# Mutating a minibinder against a fucose-specific lectin

The surface this binder covers on its target, a fucose-specific lectin from leotiomyceta, is mostly loops, with some helix and strand, and it mixes tryptophans with charged side chains. The 69-residue binder meets it with an N-terminal loop and two helices. All structures and binding effects here are model predictions, so experiments could disagree.

Target sequence: MGWNQWALFRFSNKTYDDTLKLVFPNKGDHWGWPFADTQDSGTRNRITYDEIQDKEIGPQTSYAYGQTGKQNEWAGMEGTVDIWTKAAAGISGQKIARVYYSCPWSGKNQFTITDIASGWNVTHWGADYDGDALGSITIEEVGIRL

Starting binder: DDDFPYEGFTPEEMLNNIQRQAQKFLEDLARGGPGVTPEFIRANFAMLQRMHQALQRKIQRDQRQQRRQ

Predicted structure:
Amino acid sequence: MGWNQWALFRFSNKTYDDTLKLVFPNKGDHWGWPFADTQDSGTRNRITYDEIQDKEIGPQTSYAYGQTGKQNEWAGMEGTVDIWTKAAAGISGQKIARVYYSCPWSGKNQFTITDIASGWNVTHWGADYDGDALGSITIEEVGIRL
Amino acid sequence: DDDFPYEGFTPEEMLNNIQRQAQKFLEDLARGGPGVTPEFIRANFAMLQRMHQALQRKIQRDQRQQRRQ
Repeated sequence: MGWNQWALFRFSNKTYDDTLKLVFPNKGDHWGWPFADTQDSGTRNRITYDEIQDKEIGPQTSYAYGQTGKQNEWAGMEGTVDIWTKAAAGISGQKIARVYYSCPWSGKNQFTITDIASGWNVTHWGADYDGDALGSITIEEVGIRL
Repeated sequence: DDDFPYEGFTPEEMLNNIQRQAQKFLEDLARGGPGVTPEFIRANFAMLQRMHQALQRKIQRDQRQQRRQ
């Protein structure tokens, strides 16, 4: 039995005041099927990229989605997702980070966070860079107020 | 009806993705190795053809939707 190339991303909003949203800047750069927060990457739990973008991640809450390749397709899984604050009364939304992930059918996995906005701390843990799967990753978002 | 992850994609996003997957396939062919079997090659060509057909169907569906407005 072999494992598919997959990941589960949990975005943990540790702010008290901000609602966060996930934005896919270019769905054409993605490969793989999004799935609901489960360890099982079976097709019955399939969701869409648009459903992920519709979610609001309130203060002190979390949201997770997975993304998987298919066994026997030799194409892996890849994507980019941006984390944004939701616009609120008098305050425009802003991008606070860019997350890139890659789980190839051959070679090492990749997970990076870039473009972290001033006044934010975005950290992560749980990525398996050497496994068949990228695994379950937590991404934690904290506002840094002066 | 193909099982591709294109729900909610525009035709432009689908085309970009097809081109990206074709490029990955060509890079795998150039690199070689034990995983680049005749079966792998045939499967990838078949997949790219099916992805292009899915794009064509998406374009046709969008044209029908525009006519209904």

Each candidate mutates the incumbent, meaning the best binder so far, and is compared with it.

## N44->F

The complex bearing N44->F is likely no different in strength from the starting one. Neither asparagine nor phenylalanine at this helix 2 position touches the target steadily, which probably explains the indifference. The incumbent stays.

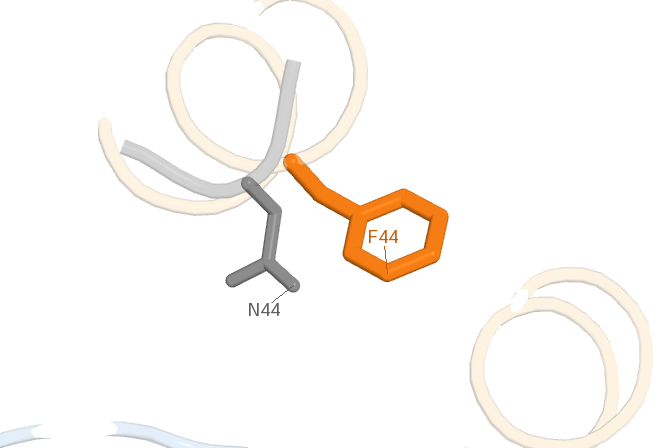
N44->F, with no target residue near enough to draw; close-ups show the old side chain gray, the new one orange and target residues blue. Each close-up shows one of several predicted models, with close polar atoms joined by dashes; only those that persist from model to model count as bonds in the text.

## E7->P

E7->P is likely very detrimental to binding and is dropped. The binder's E7, in the N-terminal loop, rests against target T48, whereas the variant has no reliable placement. Proline restricts the backbone and removes an amide hydrogen, so it may distort the loop.

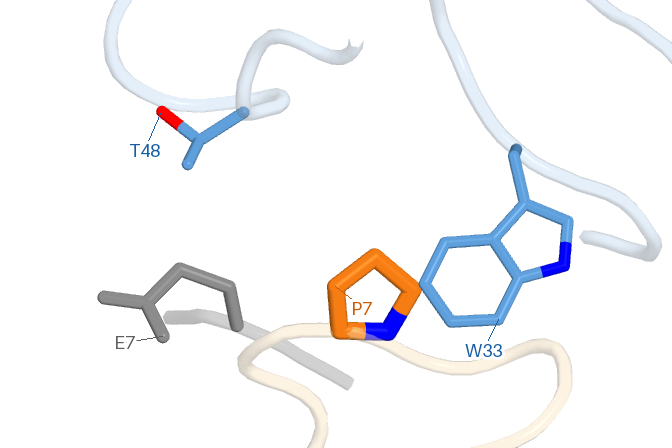
E7->P with target W33 and T48.

## K24->Y

With K24->Y, predicted binding goes sharply down. The binder's K24 reaches from helix 1 to form a salt bridge with target E78. The variant cannot be positioned with confidence, perhaps because a rigid ring suits this spot less than a flexible polar chain. Lysine stays.

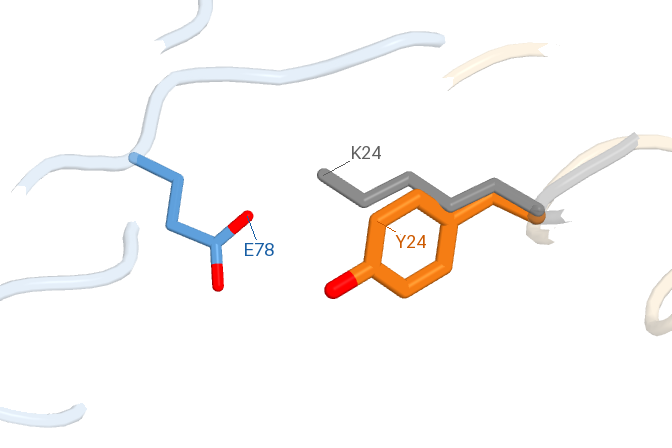
K24->Y, overlaid on the earlier design's pose, with target E78.

## P5->D + F40->I

The modelled interaction suffers with P5->D + F40->I, and neither is kept. The binder's loop residue P5 nestles against target W31, G32 and W33, while F40 on helix 2 meets target W74 and W105. Both mutations remove rings from beside tryptophans. Either could be responsible, and the variant's binding mode is uncertain.

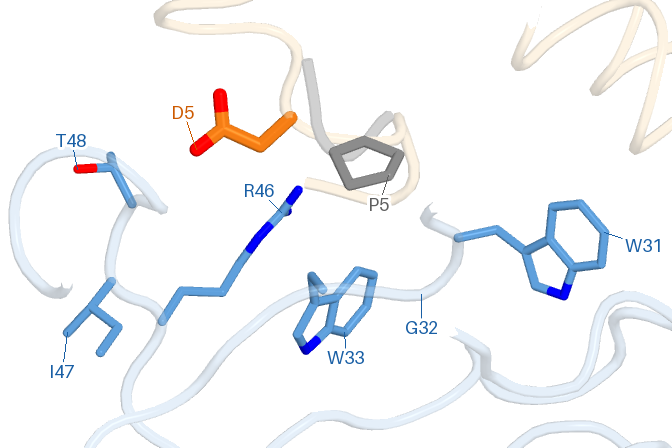
P5->D with target W31, G32, W33, R46, I47 and T48.

## R20->N

The complex bearing R20->N is likely much looser, so arginine stays. From helix 1, the binder's R20 forms salt bridges with target D29 and E78. Asparagine is neutral and probably too short to span these acids, and no dependable pose emerges.

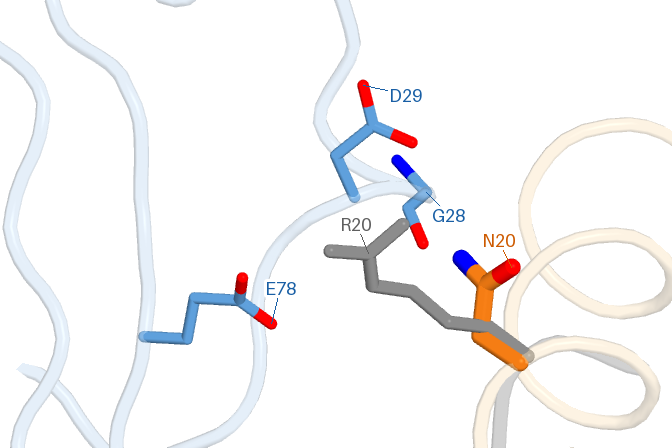
R20->N, overlaid on the earlier design's pose, with target G28, D29 and E78.

## F4->L + D28->K + N44->F

F4->L + D28->K + N44->F is likely highly beneficial for binding and becomes the incumbent. In the binder's loop, F4 lies against target W31, whereas L4 only grazes W31 and W33. On helix 1, K28 gives up the aspartate's hydrogen bond to target W105 but still leans on it, and lysine's long, positively charged chain can suit an aromatic face. F44 now reaches target W74.

Elsewhere, binder R20 gains a hydrogen bond to the backbone of target D29, and binder F40 loses touch with W105. N44->F appears neutral alone, so the gain presumably needs at least one of the other mutations, but neither is isolated.

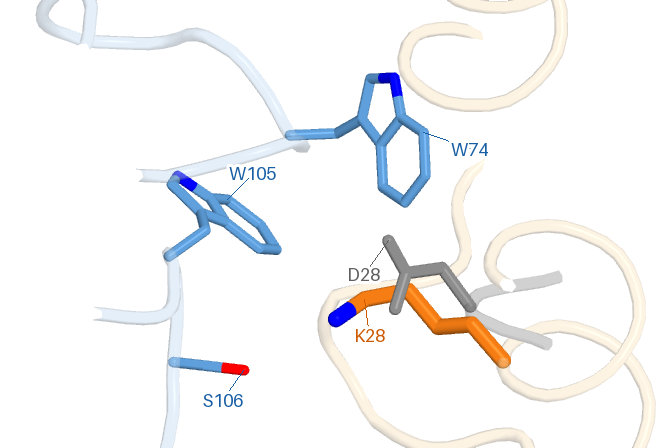
D28->K with target W74, W105 and S106.

## L4->A

With L4->A, predicted binding falls steeply, and leucine stays. The binder's L4 merely brushes target W31 and W33, yet the alanine variant has no trustworthy pose. Such light contact hardly explains the loss. Since phenylalanine and leucine both support a pose, the loop may need hydrophobic bulk here.

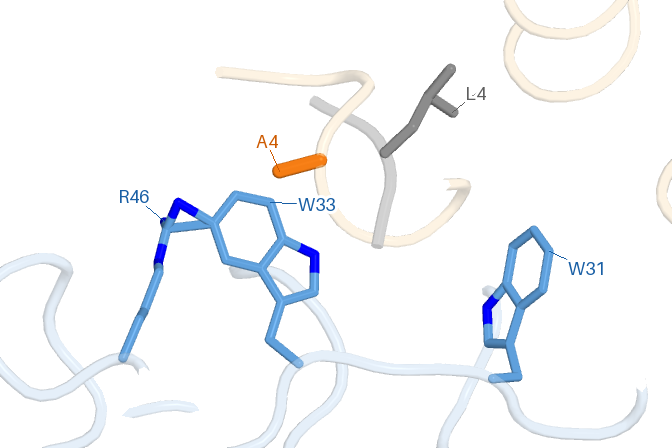
L4->A with target W31, W33 and R46.

## N17->V + K24->Y + F44->M

The predicted interaction suffers badly with N17->V + K24->Y + F44->M, and all are discarded. On helix 1, binder N17 hydrogen-bonds to the backbone of target G28 and H30, which valine's side chain cannot do. Binder K24 pairs with target E78 and, like F44, touches target W74. The variant's placement is unresolved. K24->Y already looks damaging alone, so this says little about the other two.

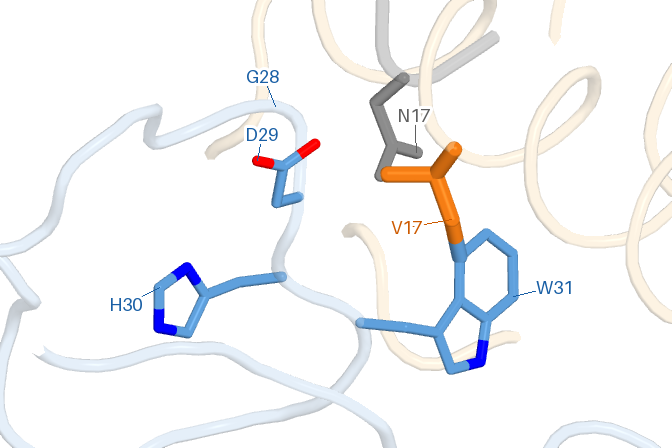
N17->V with target G28, D29, H30 and W31.

## D3->N

The complex bearing D3->N is likely looser, so aspartate stays. The binder's loop residue D3 forms a salt bridge with target K70, while N3 simply sits against that lysine. Binder R20 also loses its hydrogen bond to the target D29 backbone. Asparagine is nearly the same shape as aspartate, which points to the missing charge as the cause.

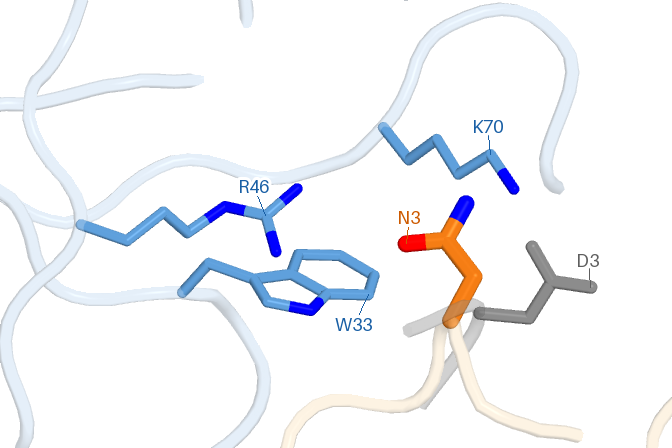
D3->N with target W33, R46 and K70.

## N16->H

N16->H is likely beneficial for binding and is carried forward. On helix 1, the binder's N16 only skims target N26 and G28. Histidine settles against target G28 and D29 and hydrogen-bonds to D29. Binder R20 loses both its salt bridge and its backbone hydrogen bond with D29, but a ring offering close fit and polar bonding apparently more than compensates.

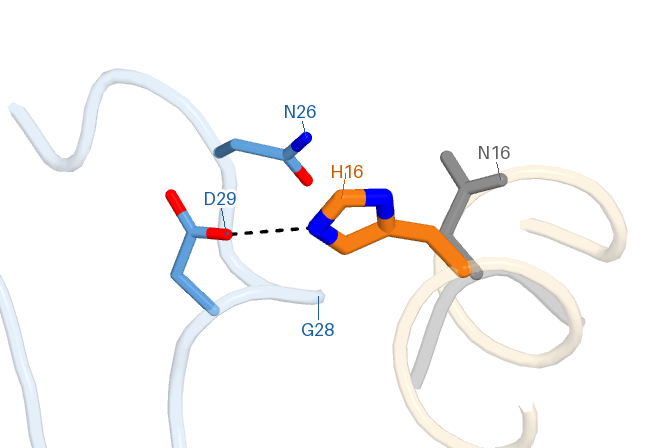
N16->H with target N26, G28 and D29.

## D2->E + F9->W + M47->L

With D2->E + F9->W + M47->L, predicted binding stays put, as does the incumbent. Binder position 2 has no lasting target contact either way. In the same loop, W9 keeps the phenylalanine's contacts with target K27 and Y49 and adds G28. On helix 2, L47 trades methionine's faint contact with target E73 and W74 for packing against W31.

Binder L4 also gains a backbone hydrogen bond to target W33, binder N17 meets target W31, and binder R20 bonds to the D29 backbone again. Extra contacts do not guarantee a better prediction.

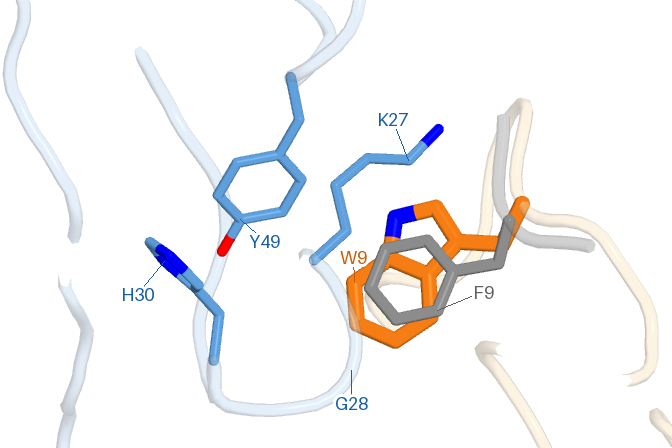
F9->W with target K27, G28, H30 and Y49.

## F9->L + R20->E + F40->L

The modelled interaction suffers heavily with F9->L + R20->E + F40->L, which yields no convincing pose and is dropped. The binder loses the F9 ring beside target K27 and Y49, and the F40 ring beside target W74. R20->E also puts an acid where arginine faces target D29 and E78. Repulsion is plausible given R20->N, but the blame cannot be divided.

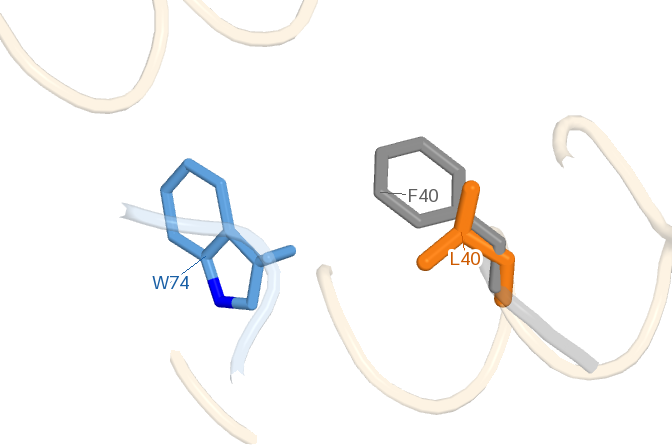
F40->L, overlaid on the earlier design's pose, with target W74.

## G35->T

The complex bearing G35->T is likely about as tight as the incumbent's. In the loop between the binder's helices, glycine scarcely reaches target W105, while threonine makes proper contact. That small added surface seems insufficient alone, and the mutation is not adopted here.

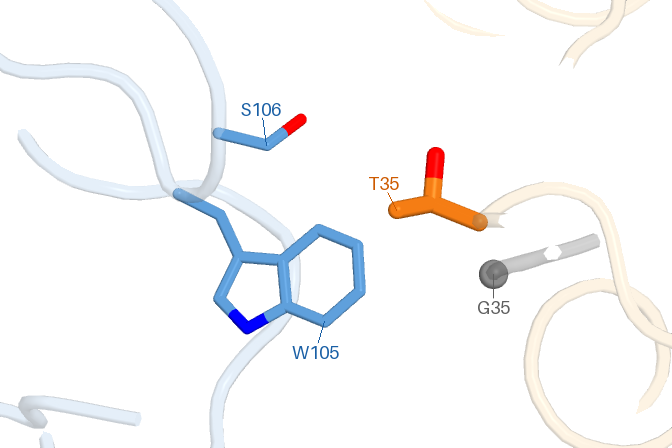
G35->T with target W105 and S106.

## K24->Q

K24->Q is likely neutral for binding, and lysine stays. Glutamine replaces the salt bridge to target E78 with a hydrogen bond. Binder R20 regains its salt bridge with target D29 and binder M47 meets target W74, while binder K28 leaves target W105. Taken with the tyrosine result, this suggests position 24 needs a flexible polar chain more than a charge.

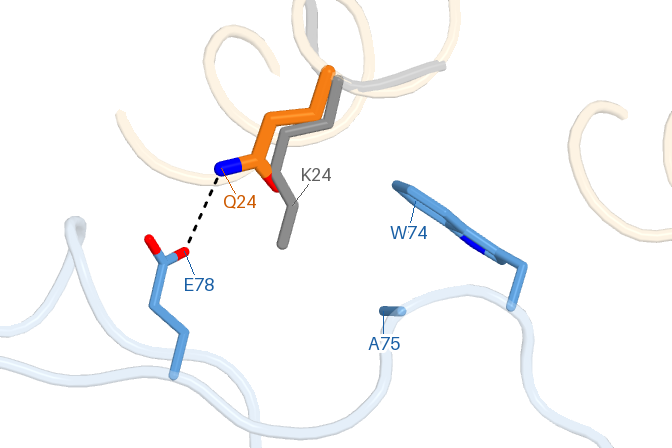
K24->Q with target W74, A75 and E78.

## G35->T + M47->L

With G35->T + M47->L, predicted binding goes up, making this the incumbent. Binder T35 again contacts target W105, and L47 fits against target W31 and E73, where methionine only grazes E73 and W74. G35->T appears neutral alone, as does the earlier combination containing M47->L. Two modest packing gains may be adding up, though leucine is never tested by itself.

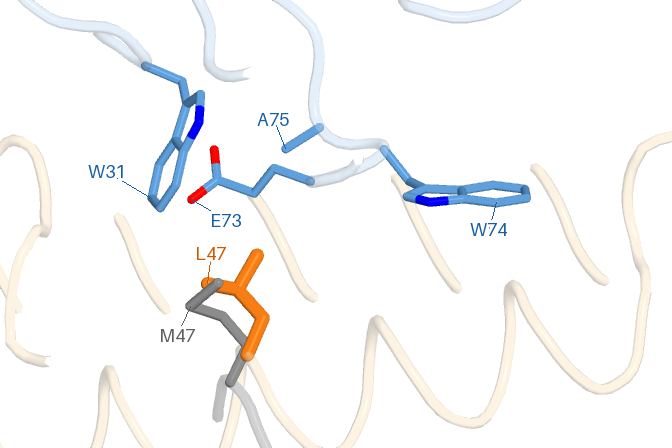
M47->L with target W31, E73, W74 and A75.

## F9->N + K28->R

The predicted interaction suffers severely with F9->N + K28->R, and neither is kept. Asparagine removes the binder's aromatic surface from target K27 and Y49, while arginine keeps the charge beside target W105 but changes its shape. With no credible pose, I would suspect the more drastic change at position 9, although the two are not separated.

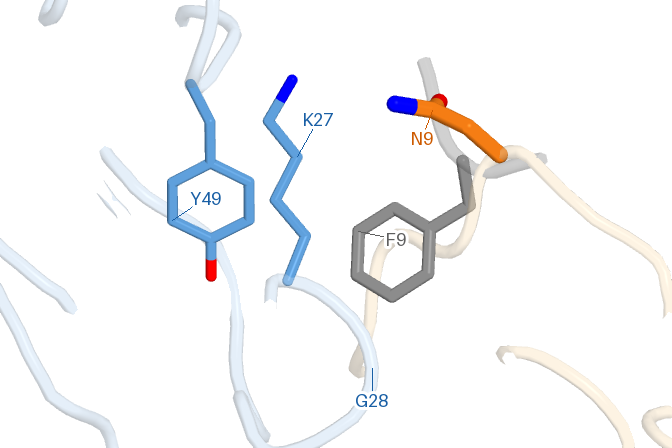
F9->N with target K27, G28 and Y49.

## E13->V

The complex bearing E13->V is likely far looser, so glutamate stays. On helix 1, binder E13 lies along target K27 and forms a salt bridge with it. Valine lacks the charge and reach and is less suited to helices, any of which might explain why the variant cannot be placed reliably.

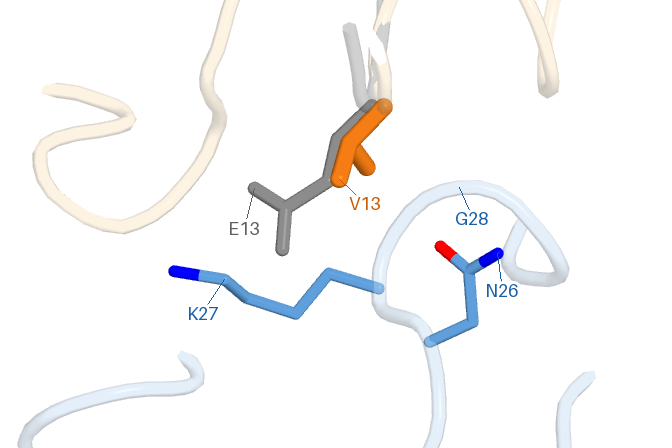
E13->V, overlaid on the earlier design's pose, with target N26, K27 and G28.

## The resulting binder and what the target wants

The best design carries F4->L + N16->H + D28->K + G35->T + N44->F + M47->L. It is predicted to bind far better than the start, with a confidently modelled interface.

Final binder: DDDLPYEGFTPEEMLHNIQRQAQKFLEKLARGGPTVTPEFIRAFFALLQRMHQALQRKIQRDQRQQRRQ

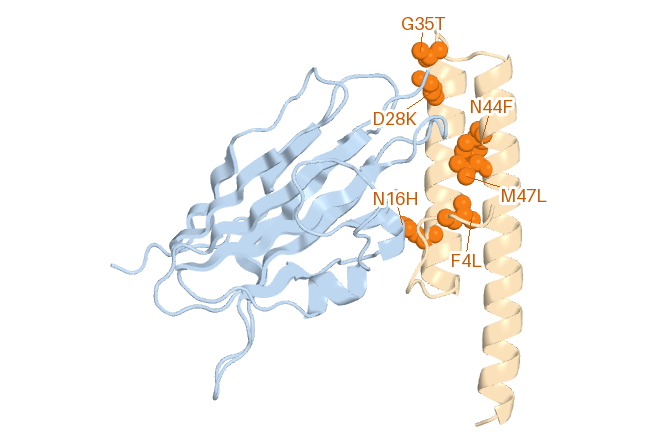
The final complex, with the target pale blue, the binder pale orange and side chains that differ from the start as orange spheres.

The predictions favor complementary charges: binder D3 by target R46 and K70, binder E13 by target K27, and binder R20 by target E78. Binder position 24, also facing E78, accepts lysine or glutamine. Along target G28 to H30, the favored model uses binder H16 to bond with D29 and binder N17 to bond with the backbone.

Target W31 gathers binder P5, Y6, Q21, L47 and M51, while target W74 takes binder F40 and target W105 takes binder K28 and T35. An aromatic ring at binder position 9 appears to suit target K27 and Y49, though that evidence comes from combined mutations. Hydrophobic bulk also looks useful at position 4, even without a steady contact in the final model.

The predictions argue against neutralizing binder D3, E13 or R20, shrinking position 4 to alanine, or placing proline at 7 or tyrosine at 24. Binder R50 remains close to the like-charged target K70, a possible liability that no candidate tests.